The target is small ribosomal subunit protein bS6m: MPRYELALIVKAMQRPDTAAALRRTIEALMERGAVVRNLENLGEKNLPFRIFKHNQRHSRGGYFLVDFEAPPTLIPSMLDYLGRDIDVVRPTILKRQPVRTTAEECAGMGQPDYEAKFQSKRK

The starting nanobody, numbered sequentially: EVQLVESGGGVVQPGGSLRLSCAASGFTISDYVMSWVRQAPGKGPEWVSSIIDSYGITLYADSVKGRFTISRDNSKNTLYLQMNSLRPEDTALYYCAKELGAYGEIDYSSQGTLVTVSS

Structure prediction before any mutation:
């Protein structure tokens, strides 16, 4: 099965409510036949832009990454489900590239340094 | 060498339509989350819409859903935003952005094109 990464931004909430939203997300993936490989909590962050969703304007959110394998037909259904979840500000699912045998995860490794590249190319 | 060059802004009456274009070079837009962001005078940046390249699935802010349509032409490496039923509150500088991964972080952005909705 193809491998995917769900980048989930949930609204800023207390920890029990955040955990409940994440539990619903994982359960929905598994019910649709996904195999969840990993879950990372990236913390609550300021959004780089404000998002108006579910009749609220959000400037902060909780960031989570869910690494999973699933049939491609699951993806539209899962995004539609998450888009209706009142606690979800923005769900983004990317198909993962084939795992590089010589590279680690994307965090500051095999990809260009965004901050440095952005700064040097501004002119 | 990454460049994003936008065009299509201008002055339009309420209820009118505009189509924004964003031509990309130095990367393939179908490999990334591509977004439109706008900034109204005196306000901070606000997300408008995204297209998720792996699946062609589109996301919209509630304020524009049903009126705006994001799309892309992979053969021209170009992102579009069709804006219909424009309102005075849509007046802003619109720019396109390549996101870093799927985190909402902006990797590169264009300089922006002004859209003014005024009678």
């Amino acid at each position: 099965m193809p491998r995917y990464e769900l980048a989930l931004i949930v609204k800023a909430m207390q920890r029990p409510d955040t955990a409940a939203a994440l539990r619903r997300t994982i359960e929905a993936l598994m019910e649709r036949g996904a195999v969840v490989r990993n879950l990372e909590n990236l913390g609550e962050k300021n959004l780089p832009f404000r998002i108006f969703k579910h009749n609220q304007r959000h400037s902060r959110g909780g960031y989570f990454l869910v690494d999973f394998e699933a049939p491609p037909t699951l993806i539209p259904s899962m995004l539609d489900y998450l888009g209706r979840d009142i606690d979800v500000v923005r769900p983004t699912i990317l198909k993962r590239q084939p795992v590089r045998t010589t590279a680690e995860e994307c965090a500051g490794m095999g990809q260009p340094d965004y901050e440095a590249k952005f700064q040097s190319k501004r002119k | 060498e990454v460049q994003l060059v936008e065009s299509g802004g201008g002055v339009v009456q309420p209820g009118g339509s505009l189509r924004l274009s964003c031509a990309a070079s130095g990367f393939t837009i179908s490999d990334y989350v591509m977004s439109w962001v706008r900034q109204a005078p005196g306000k901070g940046p606000e997300w408008v819409s995204s297209i998720i390249d792996s699946y062609g699935i589109t996301l919209y802010a509630d304020s524009v859903k049903g009126r705006f349509t994001i799309s892309r032409d992979n053969s021209k490496n170009t992102l579009y935003l069709q804006m219909n039923s424009l309102r005075p509150e849509d007046t802003a500088l619109y720019y396109c952005a390549k996101e870093l991964g799927a985190y909402g972080e902006i990797d590169y952005s264009s300089q922006g094109t002004l859209v003014t909705v005024s009678s």

All structures and binding effects here are computed predictions, not bench measurements.

## Ser54Glu

Binder Ser54, in the CDR2 loop, has no steady contact with the target. Replacing it with glutamate makes no real difference to predicted complex formation. Glu54 only grazes target Lys95, apparently gaining little from the opposite charge, so the starting design remains the parent sequence, the best so far.

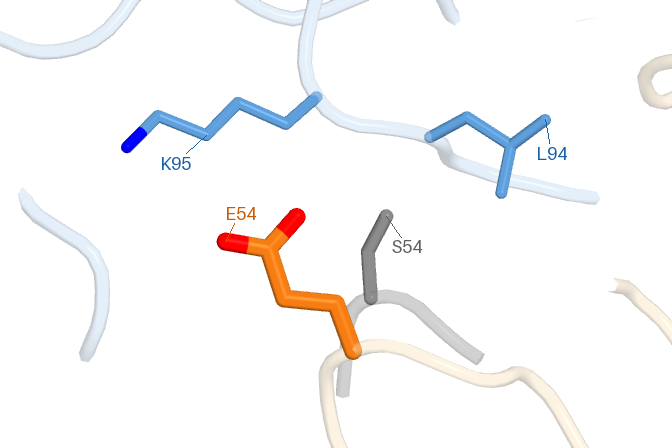
Ser54Glu beside target Leu94 and Lys95, with the old side chain gray, the new one orange and target residues blue. In every panel, a dashed line is a polar contact in that particular model; the text follows the consensus of the predictions, so the two can differ.

## Tyr103Phe

In the binder's CDR3 loop, Tyr103 rests against target Leu42, Tyr63 and Leu65, with a backbone hydrogen bond to Tyr63. Binding-wise, the Tyr103Phe mutant is predicted to be improved, and it becomes the parent sequence. Phe103 loses that bond but adds target Ala7, Leu8 and Ile9 to its packing. This largely hydrophobic patch probably prefers a ring without a polar hydroxyl.

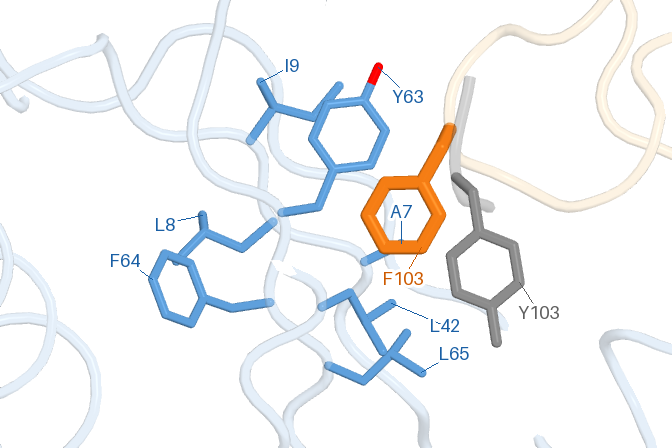
Tyr103Phe among target Ala7, Leu8, Ile9, Leu42, Tyr63 and Leu65.

## Ile57Leu

Binder Ile57, in CDR2, leans on target Leu79. With leucine here, the mutant is expected to outperform the parent sequence, and the replacement stays. Leu57 also reaches Ile75 and Pro76 on the same target helix. Branching farther from the backbone may help it fit.

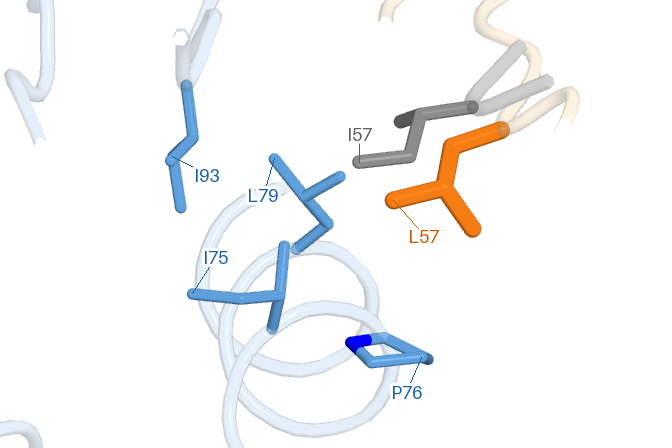
Ile57Leu near target Ile75, Pro76 and Leu79.

## Leu59Trp and Gly104Gln

Binder Leu59, just past CDR2, brushes target Arg90, Pro91 and Thr92, while CDR3's Gly104 skims target Pro48, Phe49 and Arg90. When both replacements are introduced, the modelled complex is far weaker, and neither is kept. No reliable binding arrangement emerges. Added bulk at either site could be responsible.

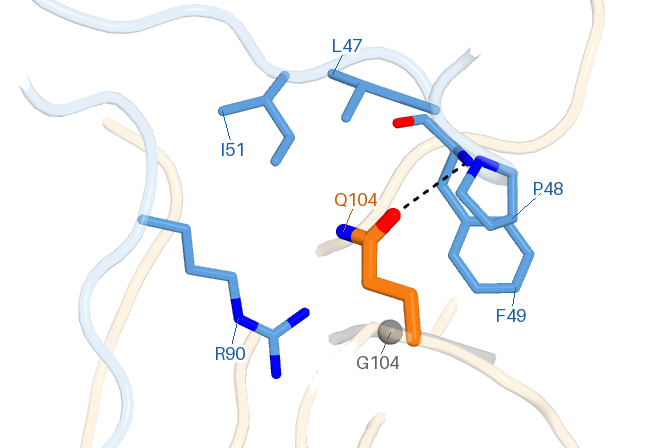
Gly104Gln with target Pro48, Phe49 and Arg90.

## Glu99Trp

Binder Glu99, in CDR3, forms a salt bridge with target Arg90. Predicted binding strength for Glu99Trp is far lower than for the parent sequence. The mutant cannot be placed with confidence, plausibly because a bulky neutral ring cannot replace the charge pairing.

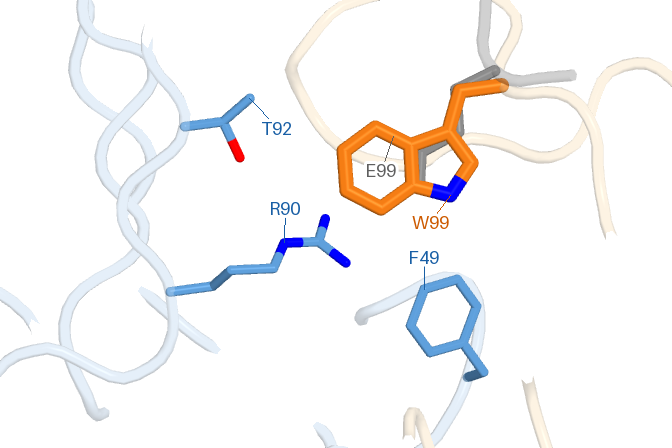
Glu99Trp with target Phe49, Arg90 and Thr92.

## Tyr55Leu and Leu57Val

In the parent sequence, CDR2's Tyr55 has no consistent target partner, while Leu57 covers target Ile75, Pro76 and Leu79. Judged against that parent, these replacements confer essentially no change in predicted binding and are dropped. Leu55 picks up target Tyr4 while Val57 retains only Leu79, so the effects may cancel, or both may be small.

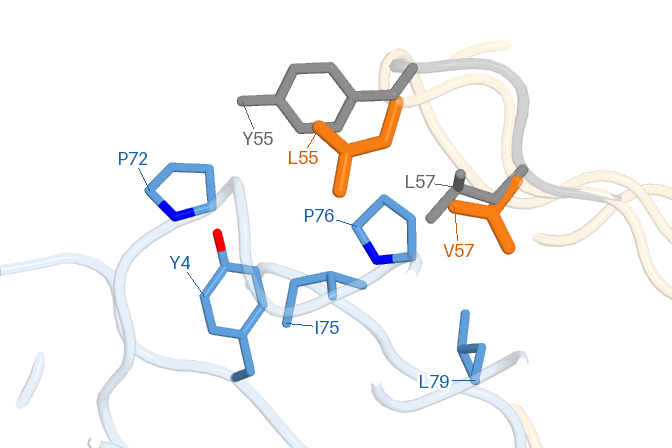
Tyr55Leu and Leu57Val near target Tyr4, Ile75, Pro76 and Leu79.

## Ala102Thr

Binder Ala102, in CDR3, sits against target Thr92 and Leu94, with a backbone hydrogen bond to Thr92. The computed consequence of Ala102Thr for complex formation is a loss. Thr102 keeps the same contacts, so they don't explain the result, though a branched side chain may be awkward this close to the target strand.

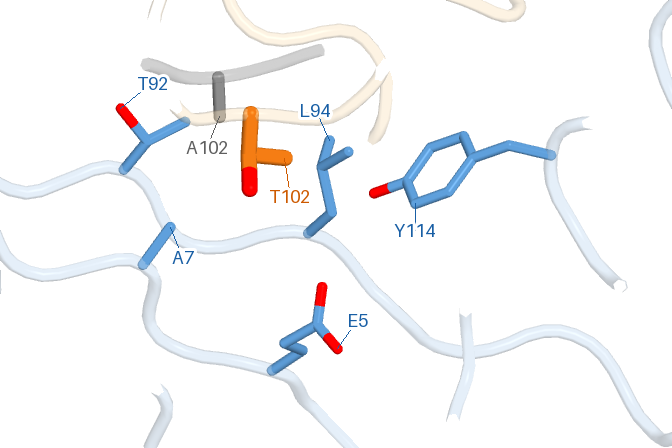
Ala102Thr beside target Ala7, Thr92 and Leu94.

## Gly104Tyr

Binder Gly104 lies within light contact of target Pro48, Phe49 and Arg90. Predicted binding of the Gly104Tyr mutant is severely impaired. There is no trustworthy pose to inspect, but the site may lack room for a ring, or the loop may need glycine's flexibility.

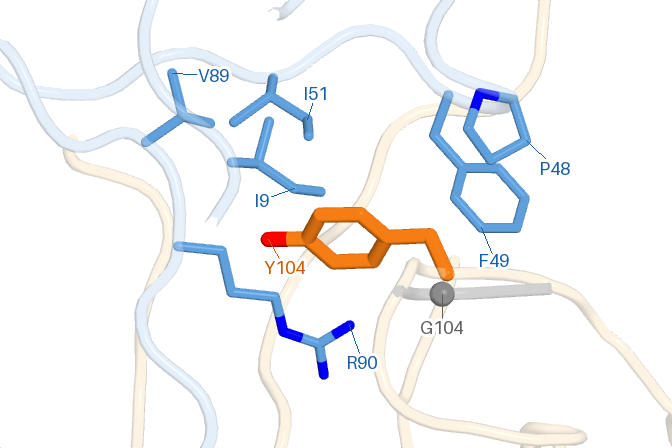
Gly104Tyr among target Pro48, Phe49, Ile51 and Arg90.

## Glu99Gly and Phe103Trp

Binder Glu99 pairs with target Arg90, and binder Phe103 nestles into the hydrophobic patch around target Tyr63. If both replacements go ahead, the parent sequence is expected to be much the better binder. The mutant finds no convincing placement. Glycine cannot form the salt bridge and tryptophan may crowd the patch, but this pair cannot separate those effects.

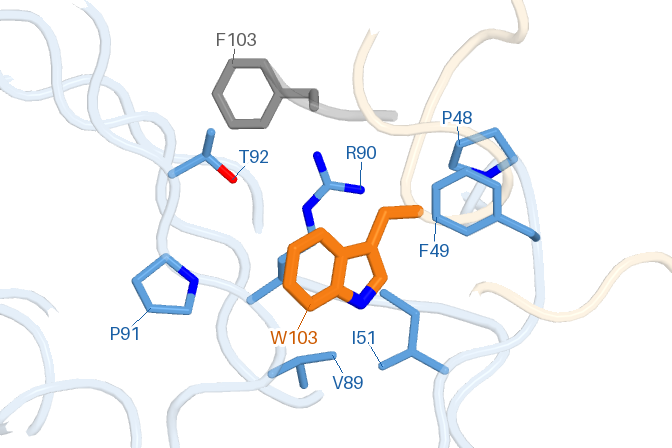
Phe103Trp, with the mutant laid onto the parent's pose, shown with target Phe49, Arg90 and Thr92.

## Ser50Thr and Leu57Ser

Binder Ser50, at the base of CDR2, lightly touches target Arg90, and binder Leu57 lies along the target helix. With both replaced, the modelled complex is about as tight as before, and the parent sequence stays. Thr50 hydrogen-bonds to Arg90, while Ser57 merely skims target Ile75 and Leu79. The bond may offset the lost packing.

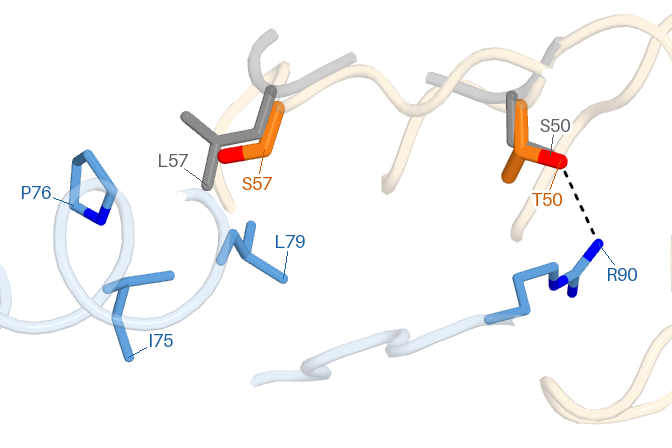
Ser50Thr and Leu57Ser with target Ile75, Pro76, Leu79 and Arg90.

## Leu57Phe

Here a ring replaces binder Leu57, which contacts target Ile75, Pro76 and Leu79. Computed binding strength seems level with the parent sequence, so leucine remains. Phe57 holds Pro76 and Leu79 but loses Ile75, suggesting that this helix accepts varied shapes.

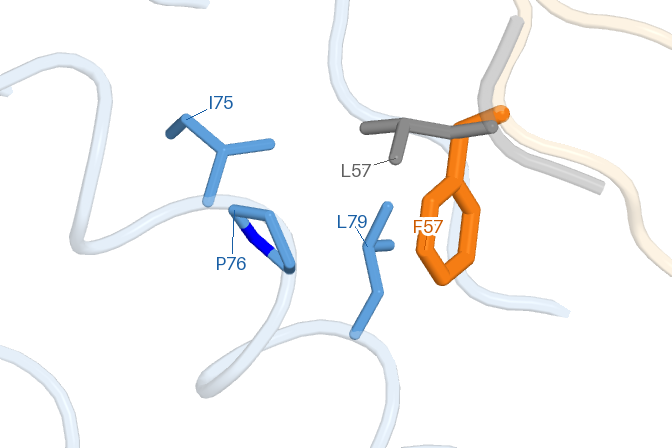
Leu57Phe beside target Ile75, Pro76 and Leu79.

## Phe103Trp

Binder Phe103 touches target Ala7, Leu8, Ile9, Leu42, Tyr63, Phe64 and Leu65. Compared with the parent sequence, Phe103Trp alone confers diminished predicted binding. Despite its size, Trp103 loses Leu8 and Phe64, probably because it cannot settle as deeply. The milder loss than with Glu99Gly alongside also supports a role for binder Glu99.

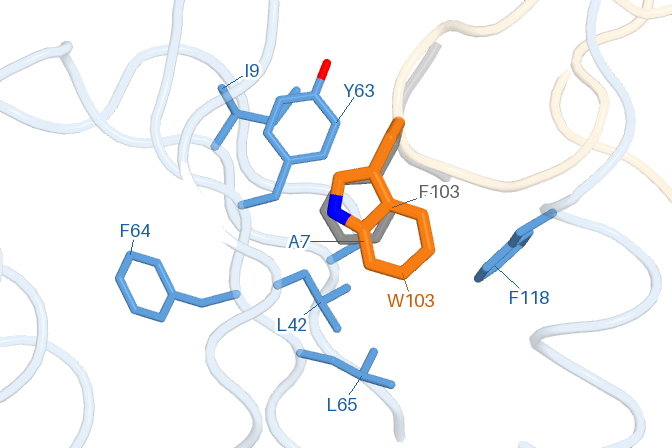
Phe103Trp among target Ala7, Ile9, Leu42, Tyr63 and Leu65.

## Leu59Trp

Binder Leu59 makes only glancing contact with target Arg90, Pro91 and Thr92. For complex formation, Leu59Trp alone means a predicted loss. Trp59 presses on target Gly83 and Pro91, but binder Trp47 loses its packing against target Arg90, so the new ring may disturb its neighbors. The earlier pairing fared worse, implicating Gly104Gln too.

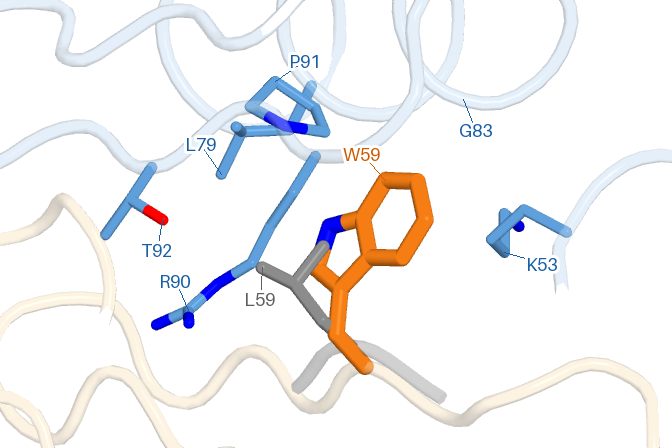
Leu59Trp near target Gly83, Arg90 and Pro91.

## Asp53Glu and Ala102Gly

Binder Asp53, in CDR2, just reaches target Ile93, while binder Ala102 contacts target Thr92 and Leu94. With both replacements, the mutant is expected to bind better than the parent sequence, and it takes over that role.

The longer Glu53 lies against Leu94 and hydrogen-bonds to the backbone of target Lys95. Gly102 gives up side-chain packing but makes backbone hydrogen bonds to target Arg90 and Thr92. Longer reach, a closer backbone approach or both could explain the gain.

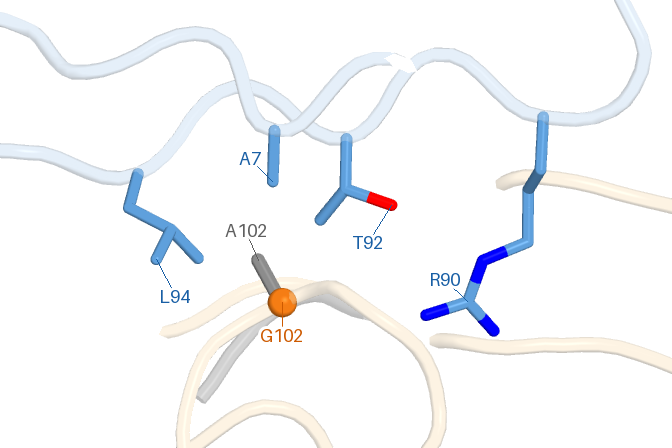
Ala102Gly beside target Arg90, Thr92 and Leu94.

## Leu59Phe and Phe103Arg

Binder Leu59 grazes target Leu79 and Arg90 through Thr92, while binder Phe103 fills the hydrophobic patch. When both are replaced, the predicted complex is much weaker. Phe59 rests on Leu79. Arg103 gains a salt bridge to target Glu5, but its packing shrinks to target Tyr63 and Leu65. A charge probably suits this patch poorly, though Phe59 may share the blame.

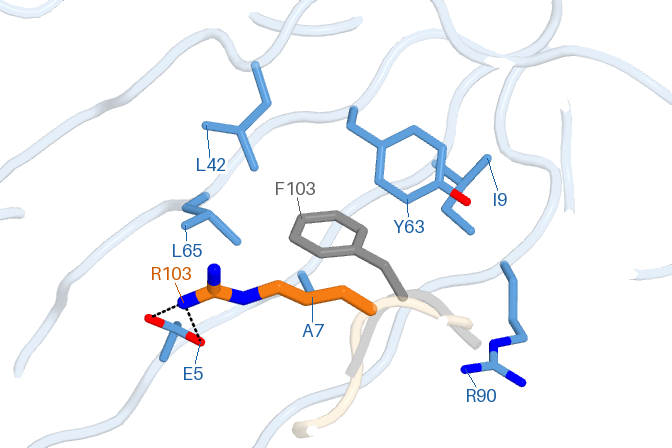
Phe103Arg with target Glu5, Tyr63 and Leu65.

## Ser35Asp and Phe103Val

Binder Ser35, just after CDR1, brushes target Arg90, and binder Phe103 spans the hydrophobic patch. This mutant's computed binding strength falls far below that of the parent sequence. Asp35 scarcely reaches target Phe49 and Arg90, and Val103 retains only target Ala7 and Tyr63. Valine is probably too small, although the new charge at 35 could also hurt.

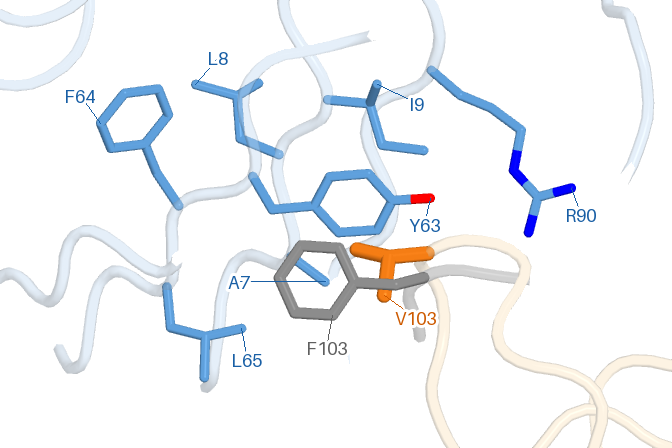
Phe103Val among target Ala7, Ile9, Tyr63 and Leu65.

## Ile52Leu and Ser54Thr

In CDR2, binder Ile52 rests on target Thr92, while Ser54 has no stable partner. Judged against the parent sequence, the pair confers improved predicted binding and is kept.

Leu52 still touches Thr92. Thr54 meets target Tyr4 and hydrogen-bonds to the backbone of target Ile93 and Lys95, while binder Tyr55 gains contacts with target Tyr4 and Pro72. Threonine's methyl may add packing and orient its hydroxyl, but neither replacement is tested alone.

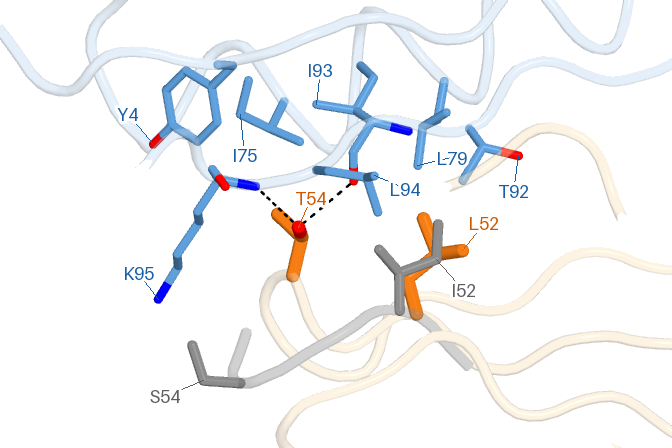
Ile52Leu and Ser54Thr with target Tyr4, Thr92, Ile93 and Lys95.

## What the target wants

The best design, predicted to bind far better than the start, carries Ile52Leu, Asp53Glu, Ser54Thr, Ile57Leu, Ala102Gly and Tyr103Phe: EVQLVESGGGVVQPGGSLRLSCAASGFTISDYVMSWVRQAPGKGPEWVSSILETYGLTLYADSVKGRFTISRDNSKNTLYLQMNSLRPEDTALYYCAKELGGFGEIDYSSQGTLVTVSS

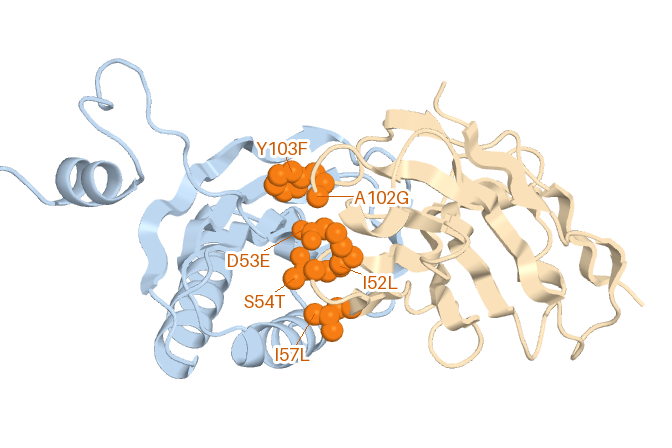
The final complex, with the target pale blue, the binder pale orange and side chains that differ from the start as orange spheres.

In CDR3, the predictions favor phenylalanine at 103 for the hydrophobic face of the target's strands, and glutamate at 99 opposite target Arg90. Small residues suit the flanks of the ring: glycine or alanine at 102, and glycine at 104.

In CDR2, they favor Leu52, Glu53 and Thr54 together, combining packing with hydrogen bonds to the target backbone at Ile93 and Lys95. Leucine beats isoleucine at 57, although that position is fairly tolerant. The binder's framework supplies contacts that no mutant tests directly: Val37, Pro45 and Trp47 gather around target Phe49, while binder Glu46 and Asp62 form salt bridges with target Arg57 and Lys53, respectively.

The predictions argue against losing the charge at binder position 99, or adding bulk at 59, 102 or 104. At 103, tyrosine and tryptophan both trail phenylalanine, and arginine and valine look unfavorable too, though each is seen only alongside another replacement.